The binder covers a largely hydrophobic surface of a YheU family protein from Cellvibrionaceae, where a strand and loop bearing two phenylalanines and a glutamate lie beside the N-terminal segment. The structures and all effects on binding described here are a prediction model's presumably reasonable guesses, and none has been measured.

The target sequence is: MIIPYEQLSSDALQGLIEEFITRDGTDYGVEEVSLATKVEQVKKLLKRREVVVVFDFSTESASLLTRHDAELIAQNNTAD

The starting antibody Fv is: VH: QVQLVQSGAEVKKPGSSVKVSCKASGYTFTRHFIHWVRQAPGQGLEWMGWIAPKYGITQYNEKFKGRVTITADKSTSTAYMELSSLRSEDTAVYYCARGSKTLGYWGQGTTVTVSS VL: DIQMTQSPSSLSASVGDRVTITCKASQNINKNLAWYQQKPGKAPKSLISSASTLQSGVPSRFSGSGSGTDFTLTISSLQPEDFATYFCQQAQNSRLTFGQGTKVEIK

Modelled complex:
């Protein structure tokens, strides 16, 4: 399920943002981008609802996904 | 051995609030949800909500219209349920339980009596 | 919300009888159903998860079946200690609901 990121503790949100950055592996251009800059970019995406917190009740875990990927996962689960 | 130990019985007046504690032991507190379930005298079980202590994420039964607040203190491995604007209909035994889809471990229950 | 309706509300049976309790969901919950036993003055005890999975330490005379909207708890040979109230509970989503309960009394 999608959870408003504002509901998370700051430590939990920071951990999810850093996990998302590591998993994403996105090259931001010809210059190397710092971790702090990448964190701020993800925070902007969260504010725009382009990245969302997805919480899985069955596994009791949260992760950041793009809205696109979160919608794909939701479509794959509707057959149940 | 998983244990959930709840605070003692309470007698409250209408309009006041109650805060029930649930101390967890025998497992890693942040790895499991805590649910709150109540049972009025002679009645069935009513789910109130849950908390995921690792994240601070909660979900509530909308029947309570924002009167219920569930919190967790990771440093003491303790969950709390606070119910405000108490009515006589809130007289019940309040349980905490650990689980997700199935509630495998339950506290002993806390009797809350609301009377004038 | 997903409503859970149990039947019967109460029953009387003799030791050794086969007892059947049913639970109906207002919408499809797949196999996301649990059964609980509660004795007077005690917290509920989990019996069955995922409609049919017997929990550790639960006697084999208990069984669960069903999927979708219709579920059954069966006690194949009722024992004196099975004298209790039984609840079903859905977990199709993150918002749990319970059936109203079935009280089993021994004649």
């Amino acid at each position: 399920m999608i959870i408003p990121y504002e509901q998370l503790s700051s430590d939990a949100l920071q951990g999810l943002i850093e996990e998302f950055i590591t998993r994403d592996g996105t090259d931001y251009g010809v210059e190397e981008v710092s971790l702090a800059t990448k964190v701020e970019q993800v925070k902007k995406l969260l504010k725009r609802r382009e990245v969302v917190v997805v919480f899985d009740f069955s596994t009791e875990s949260a992760s950041l996904l793009t809205r696109h990927d979160a919608e794909l996962i939701a479509q794959n689960n509707t057959a149940d | 051995q998983v244990q959930l130990v709840q605070s003692g019985a309470e007698v409250k007046k209408p309009g006041s609030s109650v805060k029930v504690s649930c101390k967890a032991s025998g497992y890693t507190f942040t790895r499991h949800f805590i649910h709150w379930v109540r049972q009025a005298p002679g009645q069935g079980l009513e789910w109130m909500g849950w908390i995921a202590p690792k994240y601070g994420i909660t979900q509530y039964n909308e029947k309570f219209k924002g009167r219920v607040t569930i919190t967790a203190d990771k440093s003491t491995s303790t969950a709390y349920m606070e119910l405000s604007s108490l009515r006589s209909e809130d007289t019940a035994v309040y349980y905490c339980a650990r689980g997700s889809k199935t509630l495998g471990y339950w506290g002993q229950g806390t009797t809350v009596t609301v009377s004038s | 919300d997903i409503q859970m309706t149990q039947s019967p509300s109460s029953l009387s049976a003799s030791v050794g009888d086969r007892v059947t309790i049913t639970c109906k969901a207002s919408q499809n919950i797949n196999k996301n159903l649990a059964w609980y036993q509660q004795k007077p003055g005690k917290a509920p005890k989990s019996l069955i998860s995922s409609a049919s999975t017997l929990q550790s330490g639960v006697p084999s005379r208990f069984s669960g079946s069903g999927s979708g909207t219709d579920f059954t708890l069966t006690i194949s040979s009722l024992q004196p200690e099975d004298f209790a109230t039984y609840f079903c509970q859905q977990a199709q989503n993150s918002r749990l609901t319970f059936g109203q309960g079935t009280k089993v009394e021994i004649k």

Residues are numbered sequentially along each chain, not by an antibody convention. At the outset, the three heavy-chain CDR loops gather around the target's Phe55, Phe57 and Glu60, with CDR-H2 also reaching the N-terminal segment, while light-chain Ser94 rests against the target's Met1 and Phe57. Each variant is compared with the template, the best design so far.

Heavy-chain Ile57Gln scores below the template. The isoleucine, in CDR-H2, packs against the target's Ile3, Leu8 and Phe55, whereas the glutamine variant cannot be placed with confidence. A polar amide probably suits this nonpolar cluster poorly.

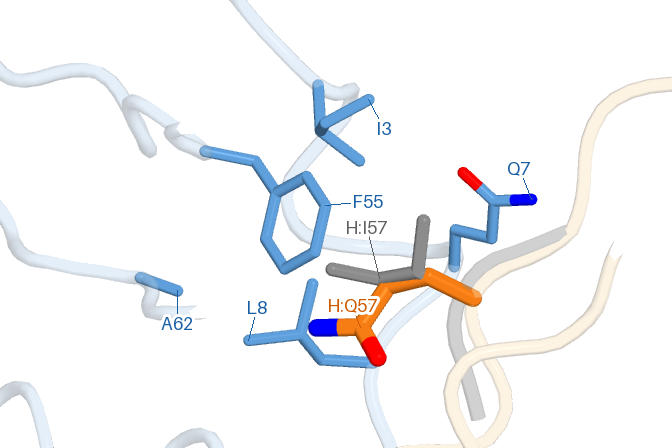
Heavy-chain Ile57Gln on the template's pose near target Ile3, Leu8 and Phe55, with the old side chain gray, the new one orange and the target's residues blue. The close-ups each come from a single predicted structure, whose polar contacts are dashed; a bond that most other predictions lack is treated as absent in the text.

Pairing heavy-chain His32Arg with Gly104Asp leaves the prediction essentially unchanged. In CDR-H1, arginine only grazes the target's Glu60, as histidine does, and position 104 in CDR-H3 has no steady contact in either form. Heavy-chain Lys101 loses its packing on the target's Phe57, and the pair is not kept.

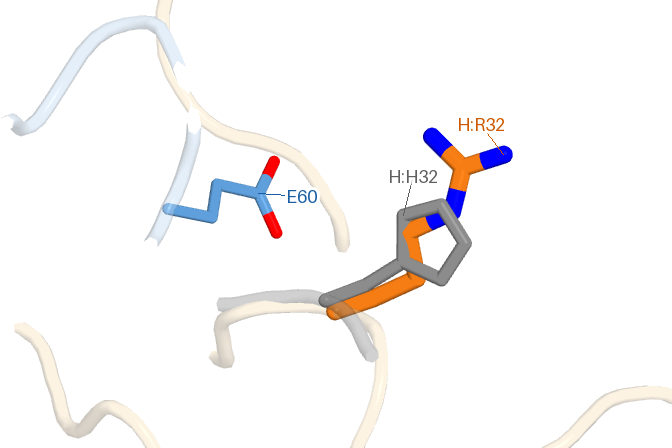
Heavy-chain His32Arg beside target Glu60.

Heavy-chain Ile57His brings a predicted loss. No reliable pose replaces the isoleucine's packing on the target's Ile3, Leu8 and Phe55. Like glutamine, the flat, polar imidazole seems a poor substitute for a branched hydrocarbon.

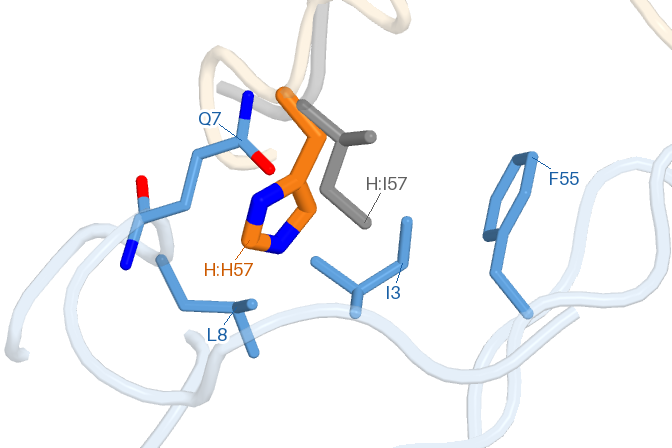
Heavy-chain Ile57His on the template's pose, with target Ile3, Leu8 and Phe55.

With heavy-chain Gly99His, the design comes out behind in the prediction. This CDR-H3 glycine only brushes the target's Glu60, so lost contacts hardly explain why the variant's pose is uncertain. The loop may need glycine's small size or backbone freedom.

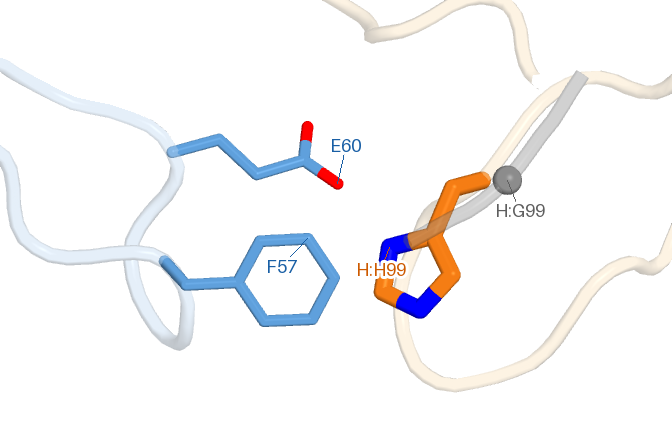
Heavy-chain Gly99His near target Phe57 and Glu60.

Heavy-chain Phe33Arg together with Tyr55Lys scores below the template. Phe33, in CDR-H1, lies against the target's Phe55, Phe57 and Glu60. Tyr55, in CDR-H2, packs on the target's Phe55, Ser61 and Ala62, hydrogen-bonds to the Ala62 backbone and makes a backbone-to-backbone bond with Ser9. The variant has no dependable pose, plausibly because two charges now face nonpolar surface, though their effects cannot be separated.

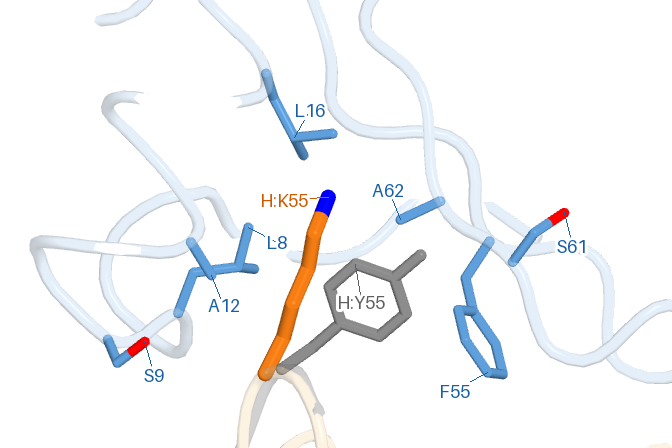
Heavy-chain Tyr55Lys on the template's pose, with target Ser9, Phe55, Ser61 and Ala62.

Heavy-chain Arg31Met scores about level with the template. Either side chain at this CDR-H1 position makes only glancing contact with the target's Glu60, suggesting that the charge matters little. Heavy-chain Lys101 again loses contact with the target's Phe57, and the template stands.

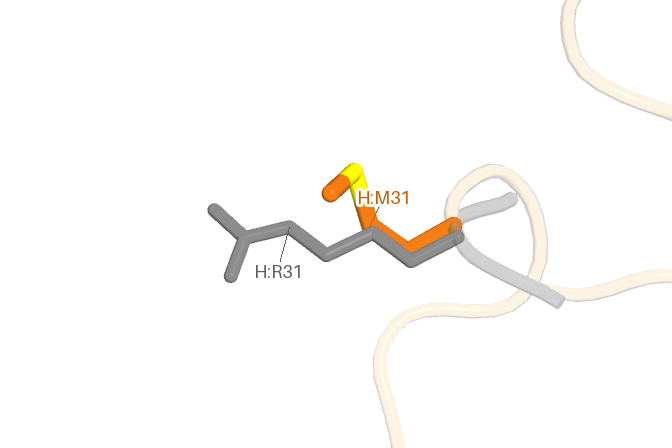
Heavy-chain Arg31Met, with no target residue close enough to draw.

Combining heavy-chain Ser100Ala with Gly104Asp gives no clear predicted change. Alanine packs on the target's Phe57 and Glu60 just as serine does, so the hydroxyl at this CDR-H3 position appears dispensable. Asp104 again finds no steady partner, and neither replacement is retained.

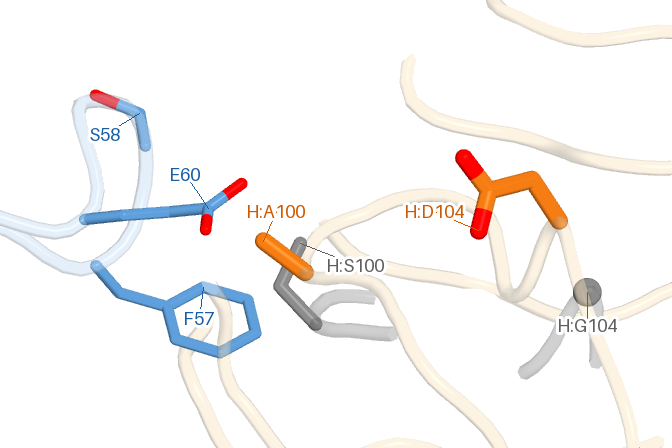
Heavy-chain Ser100Ala and Gly104Asp, with target Phe57, Ser58 and Glu60.

For heavy-chain Tyr55Ile with light-chain Leu96Glu, the result is a predicted loss. Isoleucine lacks the ring and hydroxyl that tyrosine presents to the target's Phe55 and Ala62, while glutamate puts a charge in CDR-L3 where leucine lightly touches the target's Phe57. Either could account for the unresolved pose.

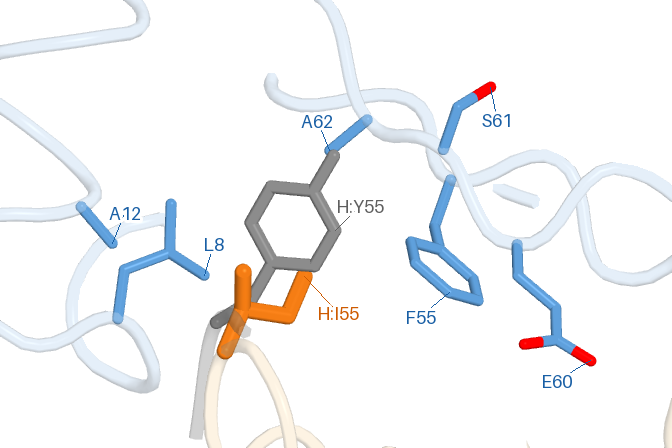
Heavy-chain Tyr55Ile near target Phe55, Ser61 and Ala62.

Heavy-chain Tyr55Lys, now alongside light-chain Asn30Phe, comes out behind in the prediction. Asn30, in CDR-L1, scarcely reaches the target's Asp80, whereas Tyr55 is well embedded in the interface. Losing the tyrosine is the likelier reason that no trustworthy pose emerges, although it is not isolated.

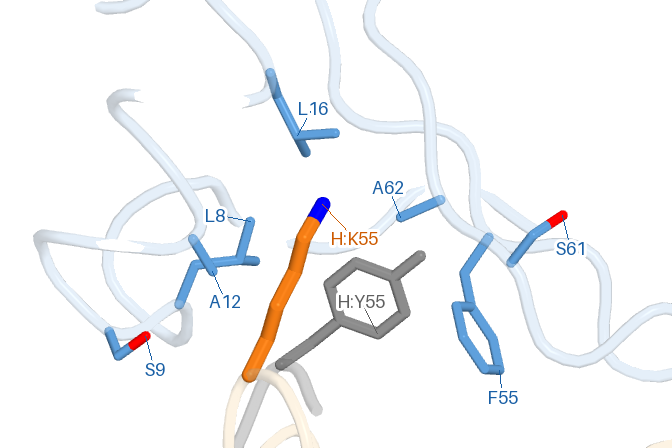
Heavy-chain Tyr55Lys on the template's pose, among target Leu8, Ser9, Phe55 and Ala62.

Heavy-chain Ile57Pro scores below the template, and its placement is uncertain. Proline is nonpolar, but it probably cannot reach the target's Ile3, Leu8 and Phe55 as isoleucine does, and it constrains the backbone. Together with glutamine and histidine, it suggests that shape matters here as well as hydrophobicity.

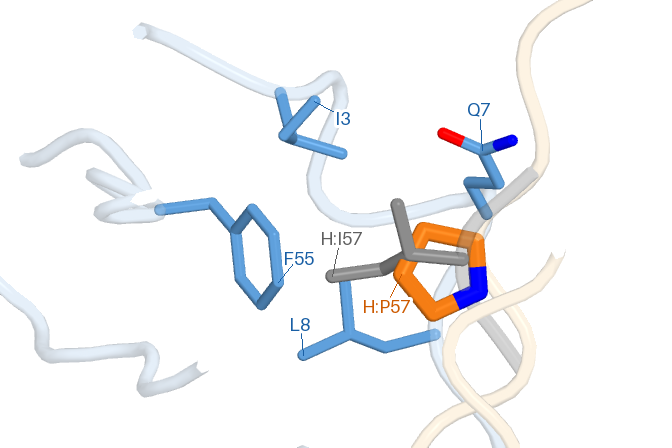
Heavy-chain Ile57Pro on the template's pose, with target Ile3, Leu8 and Phe55.

The heavy-chain replacements Phe33Tyr and Trp50Tyr together yield a predicted loss. Both original rings pack on the target's Phe55 and Phe57, and Trp50, in CDR-H2, also covers its Met1. With two tyrosines the complex is no longer confidently modelled. An added hydroxyl at 33 or a smaller ring at 50 may spoil the fit.

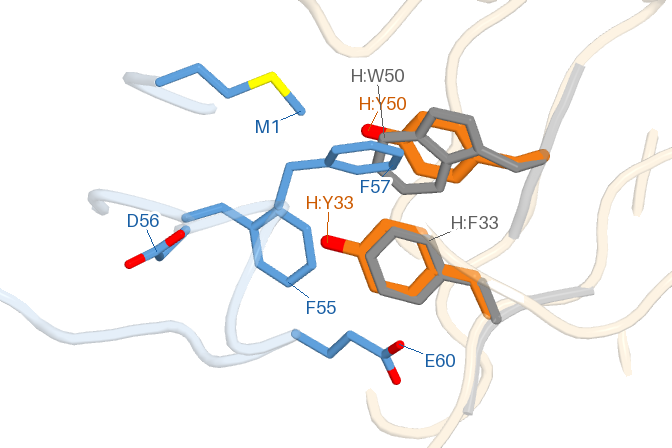
Heavy-chain Phe33Tyr and Trp50Tyr on the template's pose, with target Met1, Phe55, Phe57 and Glu60.

Heavy-chain Lys101Gly with light-chain Asn30Ser falls behind in the prediction. Lys101, in CDR-H3, lies along the target's Phe57 and Ser58, while Asn30 is peripheral. Removing the long side chain and loosening the loop could explain the lack of a convincing pose, though the serine may contribute.

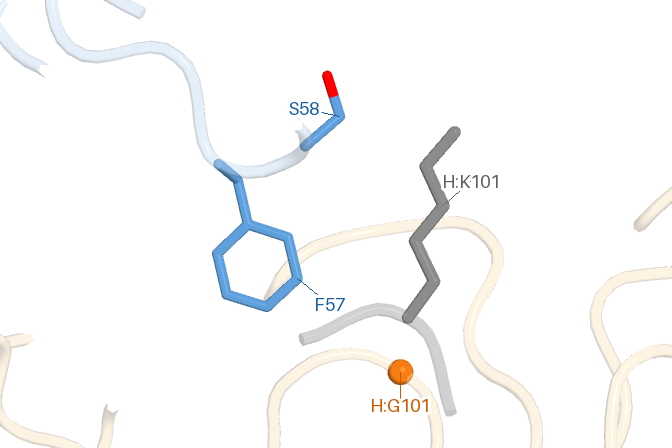
Heavy-chain Lys101Gly beside target Phe57 and Ser58.

Heavy-chain Arg31Lys makes no appreciable difference to the prediction. Lysine keeps the charge and the same marginal contact with the target's Glu60. As with methionine, the position appears tolerant, and the template is unchanged.

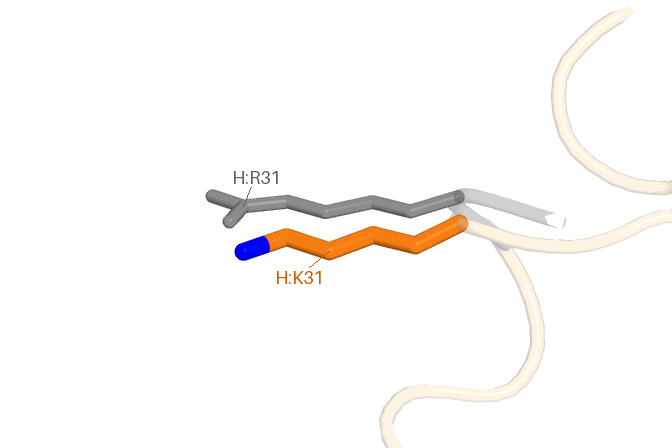
Heavy-chain Arg31Lys, with no target residue near enough to show.

Heavy-chain Tyr55Glu combined with Ser100Phe scores below the template. An acid replaces the ring that packs on the target's Phe55, and a bulky ring replaces the small serine beside its Phe57 and Glu60. No firm pose results, and lost packing or crowding could each be responsible.

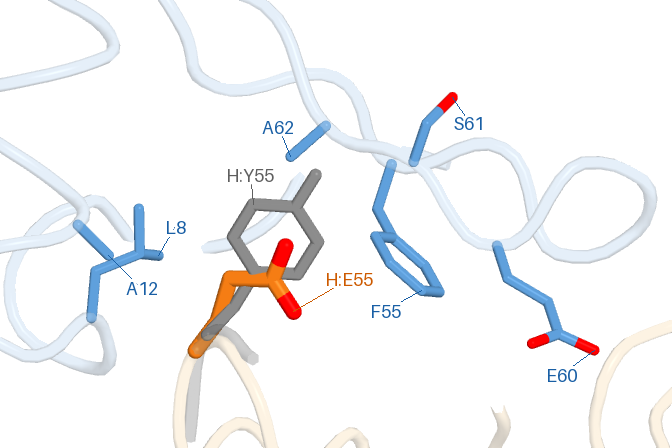
Heavy-chain Tyr55Glu on the template's pose, with target Phe55, Ser61 and Ala62.

Heavy-chain Phe33Leu produces a large predicted gain and becomes the template. Leucine preserves the packing on the target's Phe55, Phe57 and Glu60, and its backbone now hydrogen-bonds to Glu60. Heavy-chain Tyr55 also gains contact with the target's Ala12. A smaller side chain that remains nonpolar, unlike the arginine and tyrosine tried here, may let the loop settle closer.

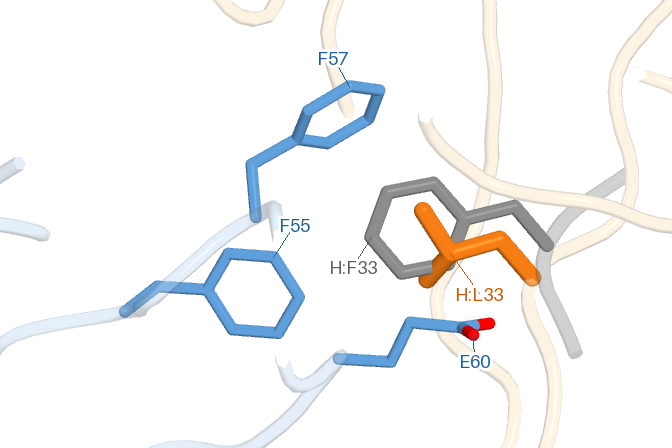
Heavy-chain Phe33Leu with target Phe55, Phe57 and Glu60.

On the Leu33 template, heavy-chain His32Arg with Gly104Asp comes out ahead in the prediction and is carried forward. Where histidine only grazes the target's Glu60, arginine now packs against it and forms a salt bridge. Asp104 still has no steady contact, and light-chain Ser94 loses its packing on the target's Met1. The salt bridge is the plausible source of the gain, although the two replacements are not separated here. Since the same pair is neutral beside Phe33, Leu33 seems to bring the arginine within reach.

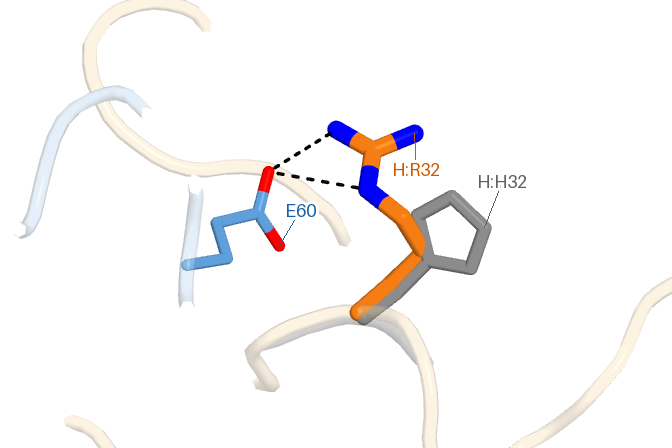
Heavy-chain His32Arg with target Glu60.

The best design therefore carries heavy-chain His32Arg, Phe33Leu and Gly104Asp. It scores far above the starting antibody, with an interface predicted at moderate confidence.

Its sequence is: VH: QVQLVQSGAEVKKPGSSVKVSCKASGYTFTRRLIHWVRQAPGQGLEWMGWIAPKYGITQYNEKFKGRVTITADKSTSTAYMELSSLRSEDTAVYYCARGSKTLDYWGQGTTVTVSS VL: DIQMTQSPSSLSASVGDRVTITCKASQNINKNLAWYQQKPGKAPKSLISSASTLQSGVPSRFSGSGSGTDFTLTISSLQPEDFATYFCQQAQNSRLTFGQGTKVEIK

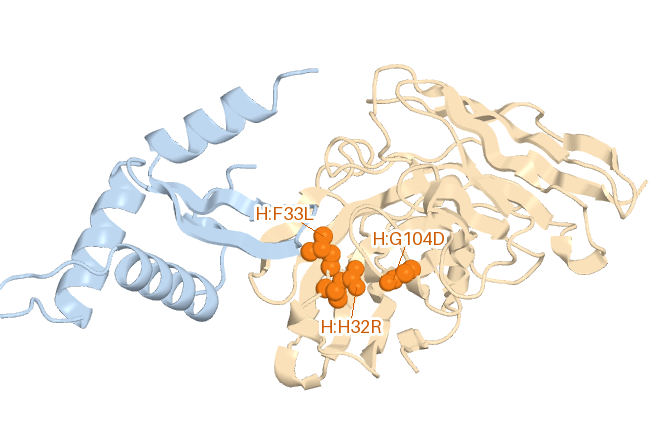
The final complex, with the target pale blue, the binder pale orange and the side chains that differ from the start as orange spheres.

For this target, the predictions favor a close nonpolar fit around its Phe55 and Phe57, with polar bonds to its Glu60. On the heavy chain, that means leucine at 33, arginine at 32 beside it, and isoleucine at 57 against the target's Ile3 and Leu8. They also favor keeping heavy-chain Gly99 and a small residue at 100, along with Trp50, Tyr55 and Lys101, although the evidence for all but Gly99 comes from paired replacements. Heavy-chain position 31 is permissive, and Asp104 has no demonstrated role of its own. What the predictions discourage is polar residues or proline at heavy-chain 57, added bulk at 99 and, less certainly, charge or lost ring packing against the target's two phenylalanines.